Designing a nanobody against a tRNA-specific adenosine deaminase

The binder covers a patch of helices and loops, including the C-terminal tail, on a tRNA-specific adenosine deaminase from Ktedonobacterales. The patch mixes aromatic and aliphatic side chains with scattered charges. All structures and binding outcomes here are computed, not measured.

Target: METDRFYLELALQEAERAGQEGTYPIGALVVDPDGIILSKGRNQVYSAGDYTAHAEVDAIRNAGGRLMALSYREKCALYTTLEPCLMCTGALLLANIARVVWAANDPDYGALHTCYDGGLYPALFAPLLMTATPDPIIANCVHDLMQQWIADPKPQKARWTGMKQ

Starting nanobody: QVQLVESGGGLVQAGGSLRLSCAASGYTDSIRERGWFRQAPGKEREGVAAMRLGWDVPLYADSVKGRFTISRDKGKNTVYLQMDSLKPEDTATYYCAAAVARGMYDYEIQWGQGTQVTVSS

In silico complex, binder last:
Amino acid sequence: METDRFYLELALQEAERAGQEGTYPIGALVVDPDGIILSKGRNQVYSAGDYTAHAEVDAIRNAGGRLMALSYREKCALYTTLEPCLMCTGALLLANIARVVWAANDPDYGALHTCYDGGLYPALFAPLLMTATPDPIIANCVHDLMQQWIADPKPQKARWTGMKQ
Amino acid sequence: QVQLVESGGGLVQAGGSLRLSCAASGYTDSIRERGWFRQAPGKEREGVAAMRLGWDVPLYADSVKGRFTISRDKGKNTVYLQMDSLKPEDTATYYCAAAVARGMYDYEIQWGQGTQVTVSS
């Protein structure tokens, strides 16, 4: 989808910024029903020292109370570079996001497929539209960023204590 | 829990090759990395090679880069260590290991029983 590619490219720019800041290269946006970007977010786990500072939560918090307005409630989209984990899946559902789009699946911590396919909380998932990996070029870019991050020997990362990168 | 079983060790002349295998069974869904450690007599256990499974990112100790290759069979929960150009200093007990996730940011290590590799000069 050309429109989804446009927003995922912007989320990818936030992901690149997070990587340059020394944290997981993951980015996200909240987009209103008219296509206007309400907010941007990026991972800050290691840059802010906060294990909960995920890109999706950051974007939702930066949109703030606007998501509670009747004109936006259940009408906004969340675009993210990587499949939401369990925490971020809960956050987007409770924030009344109408549609979630992610560029690449997360083989380690992606939870949105698992929760949805497992039939968990069907009333929360029922109004949610989901679009997984709509653009293979952007998916490959995200995959490359994540591989570079995983291989990067940063002292603050939890790794095997006897293994040097 | 997770059980790891190594195989493929043995005696080989310097310059030779061996391929180690490590099969995992039990509750394997939480395994994020698989790898190989080794311990020579009187030495501390040291990391040799590891792989982040979901992202296929290999890591190597400097002492084995270019000589050893870690790989996996995606469908069989099995990880391999191809060891080429073996040297007497590679003589050690080789242990496979699995990093089992404890949340997103920490790991518990599960160990195999070890397999002996002896490289004669």

Numbering is sequential along each chain, not by an antibody scheme. Every replacement is made in the binder's running best, initially the starting nanobody.

Problem 1. What happens to predicted binding in the L59→I variant?

Solution. It likely stays put. In CDR2, L59 only grazes target A151 and Q165, while isoleucine rests against target M163. Trading one hydrophobic shape for another seems to matter little here, and leucine stays.

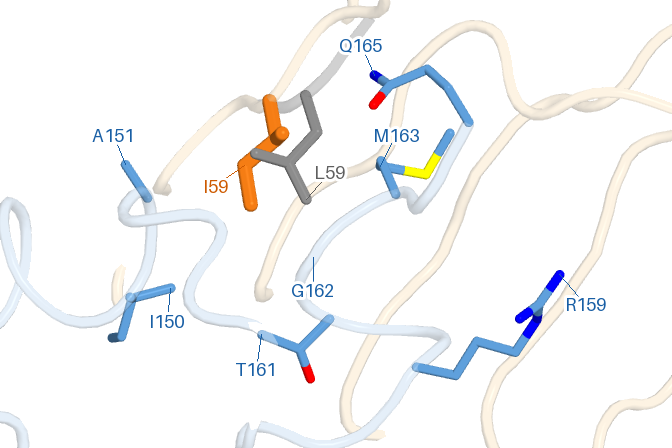
L59→I near target A151, M163 and Q165, with the old side chain gray, the new one orange and target residues blue. Each close-up shows one of several predicted models, with close polar atoms joined by dashes; the text goes by what most predictions agree on, which may be fewer bonds.

Problem 2. Is predicted binding impaired by R34→Y?

Solution. Yes, severely. R34, in CDR1, makes only glancing contact with target W160, yet with tyrosine the binder has no reliable modelled placement. A broad, rigid ring may not fit where a flexible chain does. Arginine is retained.

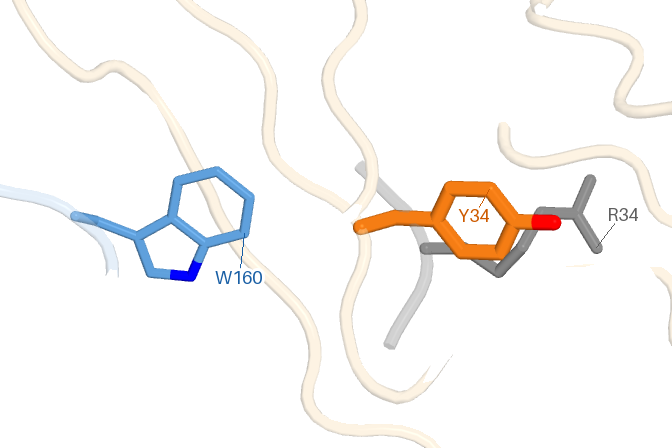
R34→Y beside target W160.

Problem 3. How is modelled binding affected by A99→L?

Solution. Negatively. Alanine and leucine at this CDR3 position both lie against target W160. Elsewhere, binder A61 gains contact with target M163 and binder Y107 hydrogen-bonds to target Y109, but binder R52 comes close to the similarly positive target K157. The extra bulk may shift the interface unfavorably. Alanine stays.

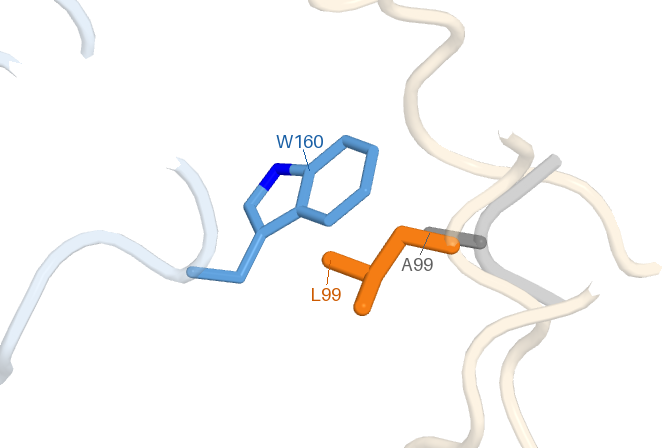
A99→L beside target W160.

Problem 4. Should the G103→T variant be considered a predicted downgrade from the running best?

Solution. No, an upgrade. The backbone of G103, in CDR3, hydrogen-bonds to target Y109, whereas threonine only brushes that residue. Binder M104 also loses its backbone bond to target Y109, while binder L59 settles against target A151. These contacts do not readily explain the gain; perhaps threonine steadies a loop that glycine leaves flexible. T103 enters the running best.

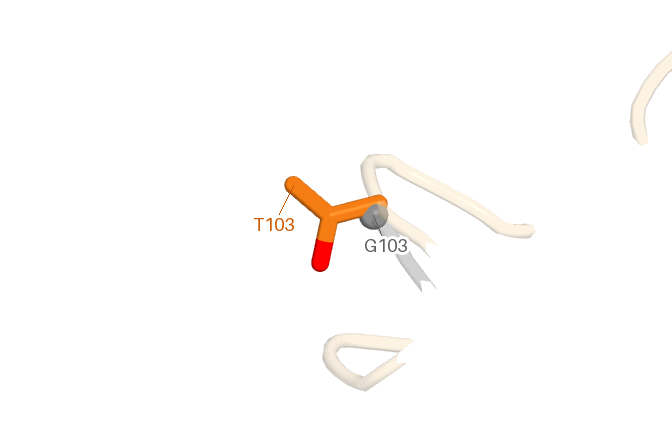
G103→T, with no target residue near enough to draw.

Problem 5. Are W55→F and A99→F together expected to increase affinity for the target?

Solution. No; a large decrease is expected. W55, in CDR2, nestles among target L82, D106, P107, H143, M146 and I150. The smaller phenylalanine keeps the backbone hydrogen bond to target Q147 but loses L82 and D106. Binder A99 has no persistent contact in the running best, and F99 reaches target M163. An underfilled pocket at 55 or crowding at 99 could be responsible, and this step cannot separate them. Neither replacement is kept.

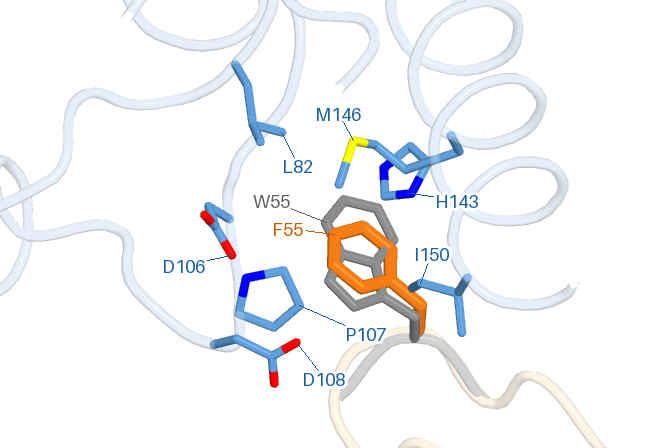
W55→F among target L82, D106, P107, H143, M146 and I150.

Problem 6. Is E33→I a neutral change as far as predicted binding goes?

Solution. No, it is detrimental. In the current model, E33 of CDR1 lightly touches target R159, while isoleucine leans on target W160. A branched, wholly nonpolar side chain may suit this spot near an arginine poorly, though the contacts do not settle the cause. Glutamate remains.

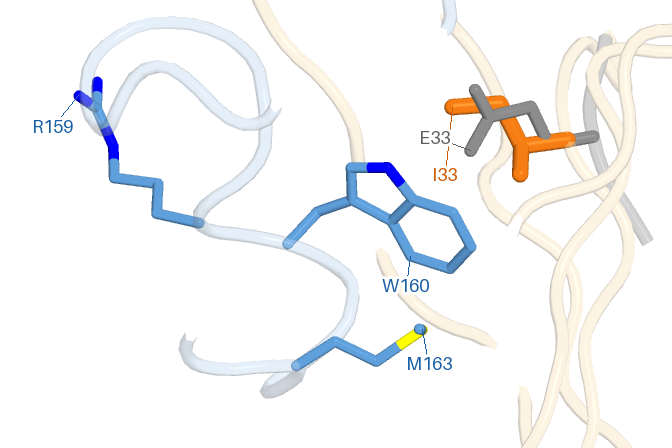
E33→I near target R159, W160 and M163.

Problem 7. What happens to predicted binding in the G54→D variant?

Solution. It likely goes down sharply. G54, in CDR2, skims target P107 and D108, and the aspartate variant yields no trustworthy arrangement of the complex. Placing a carboxylate beside target D108 plausibly causes repulsion. Glycine stays.

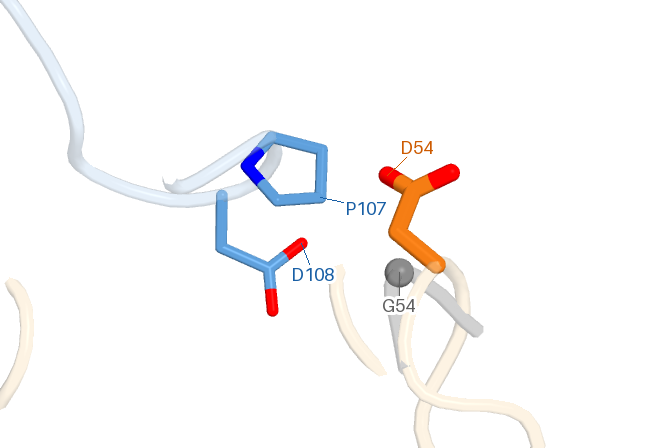
G54→D beside target P107 and D108.

Problem 8. Is modelled binding impaired by Y105→R?

Solution. Yes, greatly. Y105, in CDR3, packs against target Y24, V45 and Y51 and hydrogen-bonds to target H54 and the backbone of Y51. With arginine, the binder cannot be placed with confidence. A flexible, charged chain is probably a poor substitute for a ring that fills this largely aromatic pocket. Tyrosine is retained.

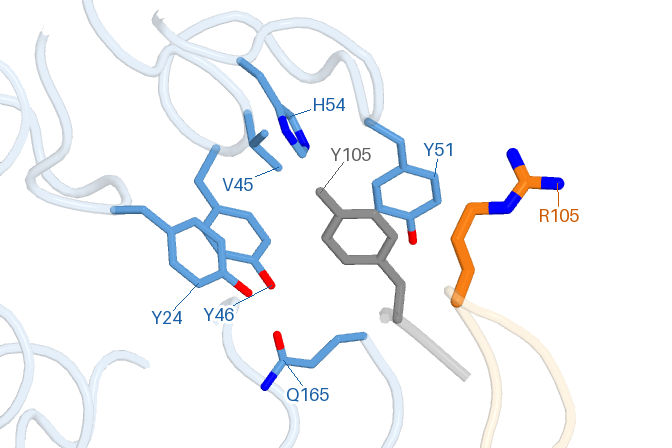
Y105→R laid onto the earlier design's pose, near target Y24, V45, Y51 and H54.

Problem 9. How is predicted binding affected by I109→M?

Solution. Positively. Binder I109, in CDR3, has no lasting target contact in the running best, whereas methionine reaches target W160 and M163. Binder R32 also regains a salt bridge to target D108 that is present in the starting design. The longer, unbranched chain probably adapts better to the hydrophobic residues of the target's tail. M109 is carried forward.

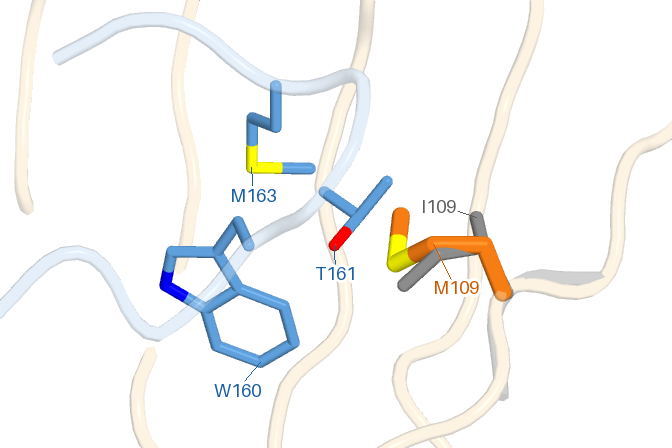
I109→M near target W160, T161 and M163.

Problem 10. We would like to know whether the Y105→H variant is a predicted downgrade from the running best.

Solution. Yes, a steep one, with no dependable pose. Histidine is aromatic, but it is smaller and more polar than tyrosine. It presumably cannot both cover target Y24, V45 and Y51 and reach the hydrogen-bond partners, target H54 and the Y51 backbone. Tyrosine stays.

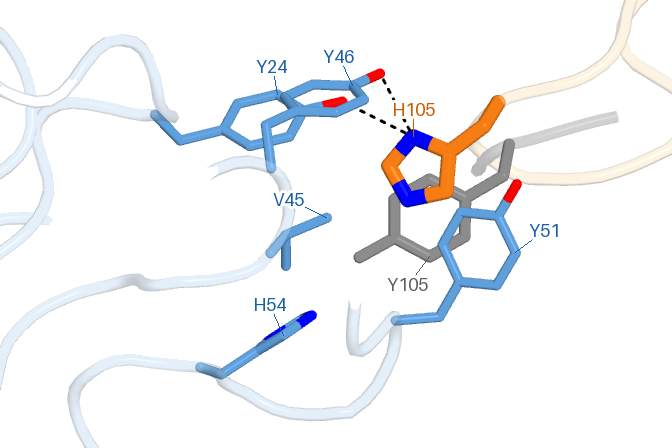
Y105→H among target Y24, V45, Y51 and H54.

Problem 11. Are E33→Y and M104→L together expected to increase affinity?

Solution. No; essentially no change is expected. Binder E33 now forms a salt bridge with target R159, and both packs against and hydrogen-bonds to target W160. Tyrosine exchanges the polar links for packing on target W160 and T161. In CDR3, M104 touches target H54 and Y109, while leucine keeps only Y109. Elsewhere, binder R32 gains a hydrogen bond to target Y109, binder Y107 loses its own, and binder R52 is no longer near the positive target R159. Gains and losses may cancel. Neither replacement is adopted.

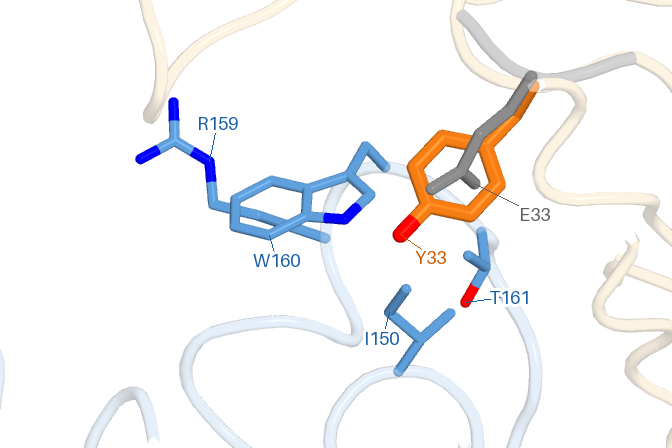
E33→Y near target R159, W160 and T161.

Problem 12. Is M104→V neutral for predicted binding?

Solution. No, it is detrimental. Valine keeps methionine's contact with target Y109 but falls short of target H54. Leucine also loses H54 without a net penalty, albeit alongside another replacement, so that contact may not be the whole explanation. Valine's shortness and branching near the backbone could both count. Methionine remains.

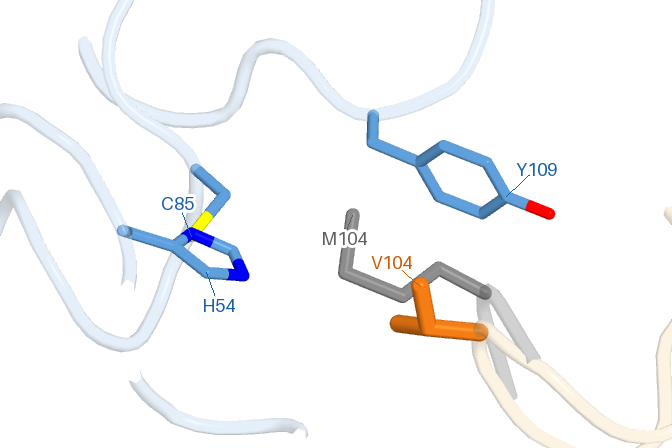
M104→V near target H54, C85 and Y109.

Problem 13. What happens to predicted binding with R34→M and P58→S together?

Solution. It likely goes up. Neither R34 in CDR1 nor P58 in CDR2 holds a steady target contact beforehand. M34 grazes target W160, S58 grazes target K164 and Q165, and neighboring binder L59 gains packing on target M163. Methionine removes a charge without adding a rigid ring, and serine may let the backbone settle against the tail, but neither can be credited alone. Both join the running best.

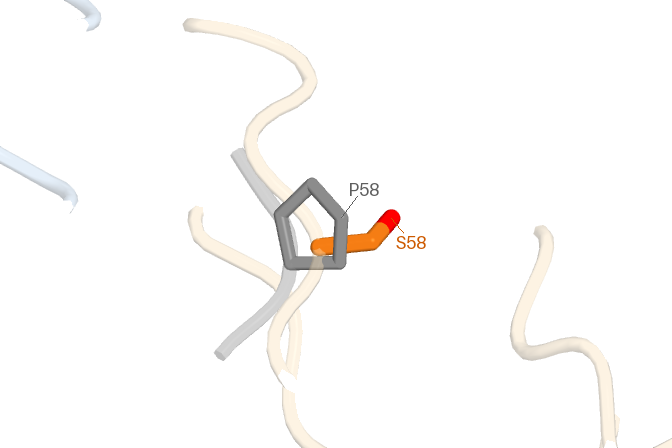
P58→S, with no target residue close enough to be shown.

Problem 14. Is predicted binding impaired by T103→G?

Solution. Yes, impaired. Returning to glycine replaces threonine's faint touch on target Y109 with a backbone hydrogen bond, yet the design fares worse. This agrees with step 4 and suggests that loop shape or stiffness matters more here than that bond. Threonine stays.

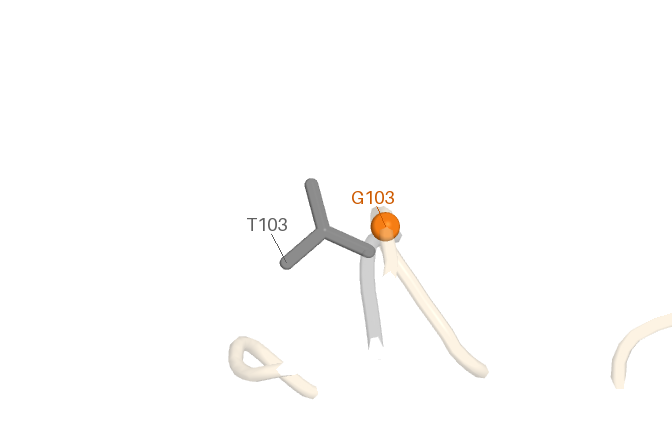
T103→G, with no target residue within drawing range.

Problem 15. How is modelled binding affected by W55→N together with L59→N?

Solution. Very negatively. Binder W55 fills the pocket lined by target L82, P107, H143, M146 and I150, and binder L59 now lies along target A151, M163, K164 and Q165. With asparagine at both CDR2 positions, no convincing complex emerges. Small polar amides probably cannot supply that hydrophobic packing, although each one's share of the loss is unknown. Both are discarded.

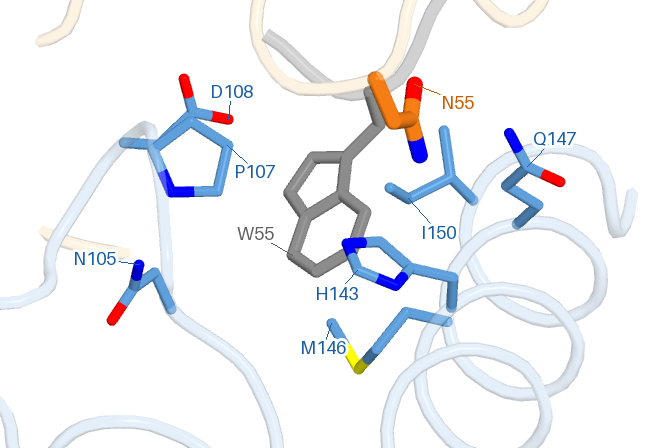
W55→N superposed on the earlier design's pose, near target P107, H143, M146 and I150.

Problem 16. Should the Y107→N variant be considered a predicted downgrade from the running best?

Solution. Yes, a downgrade. Y107, in CDR3, hydrogen-bonds to target Y109 and rests on target R159. Asparagine keeps the R159 contact but loses the bond, probably because it is too short. A new hydrogen bond from binder R32 to target Y109 apparently does not compensate. Tyrosine is retained.

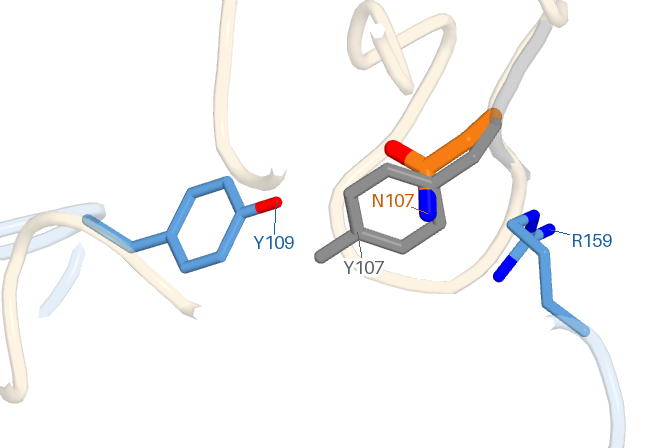
Y107→N near target Y109 and R159.

Problem 17. Is G54→S expected to increase affinity?

Solution. No; little change is expected. Where glycine only skims target P107 and D108, serine packs on the former and hydrogen-bonds to the latter. Binder W55, however, loses touch with target D106, which may offset this. Tolerance of a small neutral side chain supports charge as the trouble in step 7. Glycine stays.

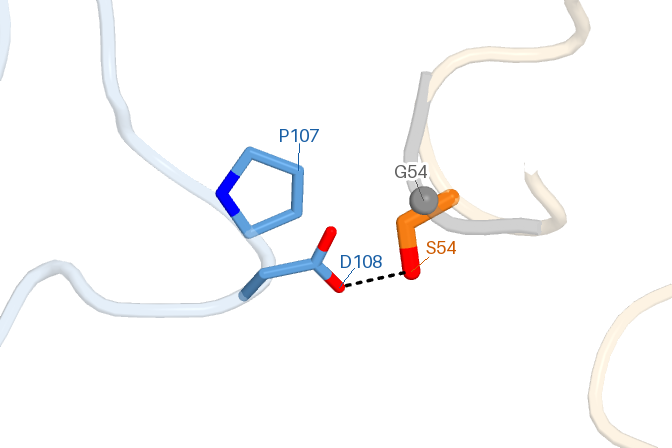
G54→S beside target P107 and D108.

The best design overall comes from step 13 and carries R34→M, P58→S, G103→T and I109→M. It is predicted to bind far better than the start, with a confidently modelled interface.

Final nanobody: QVQLVESGGGLVQAGGSLRLSCAASGYTDSIREMGWFRQAPGKEREGVAAMRLGWDVSLYADSVKGRFTISRDKGKNTVYLQMDSLKPEDTATYYCAAAVARTMYDYEMQWGQGTQVTVSS

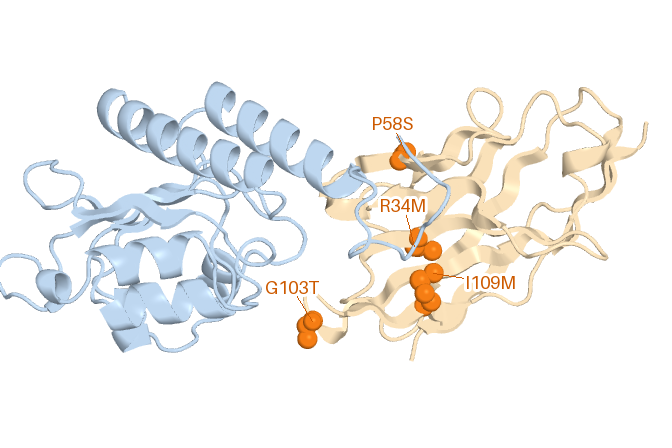
The whole final complex, with the target pale blue, the binder pale orange and side chains that differ from the start as orange spheres.

For this target, the predictions favor two aromatic anchors: binder W55 in the pocket around target P107, M146 and I150, and binder Y105 against target Y24, V45 and Y51, with its hydroxyl available for hydrogen bonding. Around target Y109 they favor a long hydrophobic side chain at binder position 104, tyrosine at 107 and threonine over glycine at 103.

Along the target's tail, the models favor hydrophobic cover for W160 and M163, supplied by binder F37, A50, L59, A97 and M109, and they prefer M34 and S58 as a pair. Complementary charges complete the modelled interface: binder R32 and R52 meet target D108, binder E33 meets target R159, and binder D62 meets target K164. Of these, only E33 is varied, and tyrosine is tolerated there alongside M104→L.

The predictions argue against arginine or histidine at binder position 105, aspartate at 54, tyrosine at 34, isoleucine at 33, valine at 104 and added bulk at 99. Shrinking W55 also looks risky, although it is tested only together with other replacements.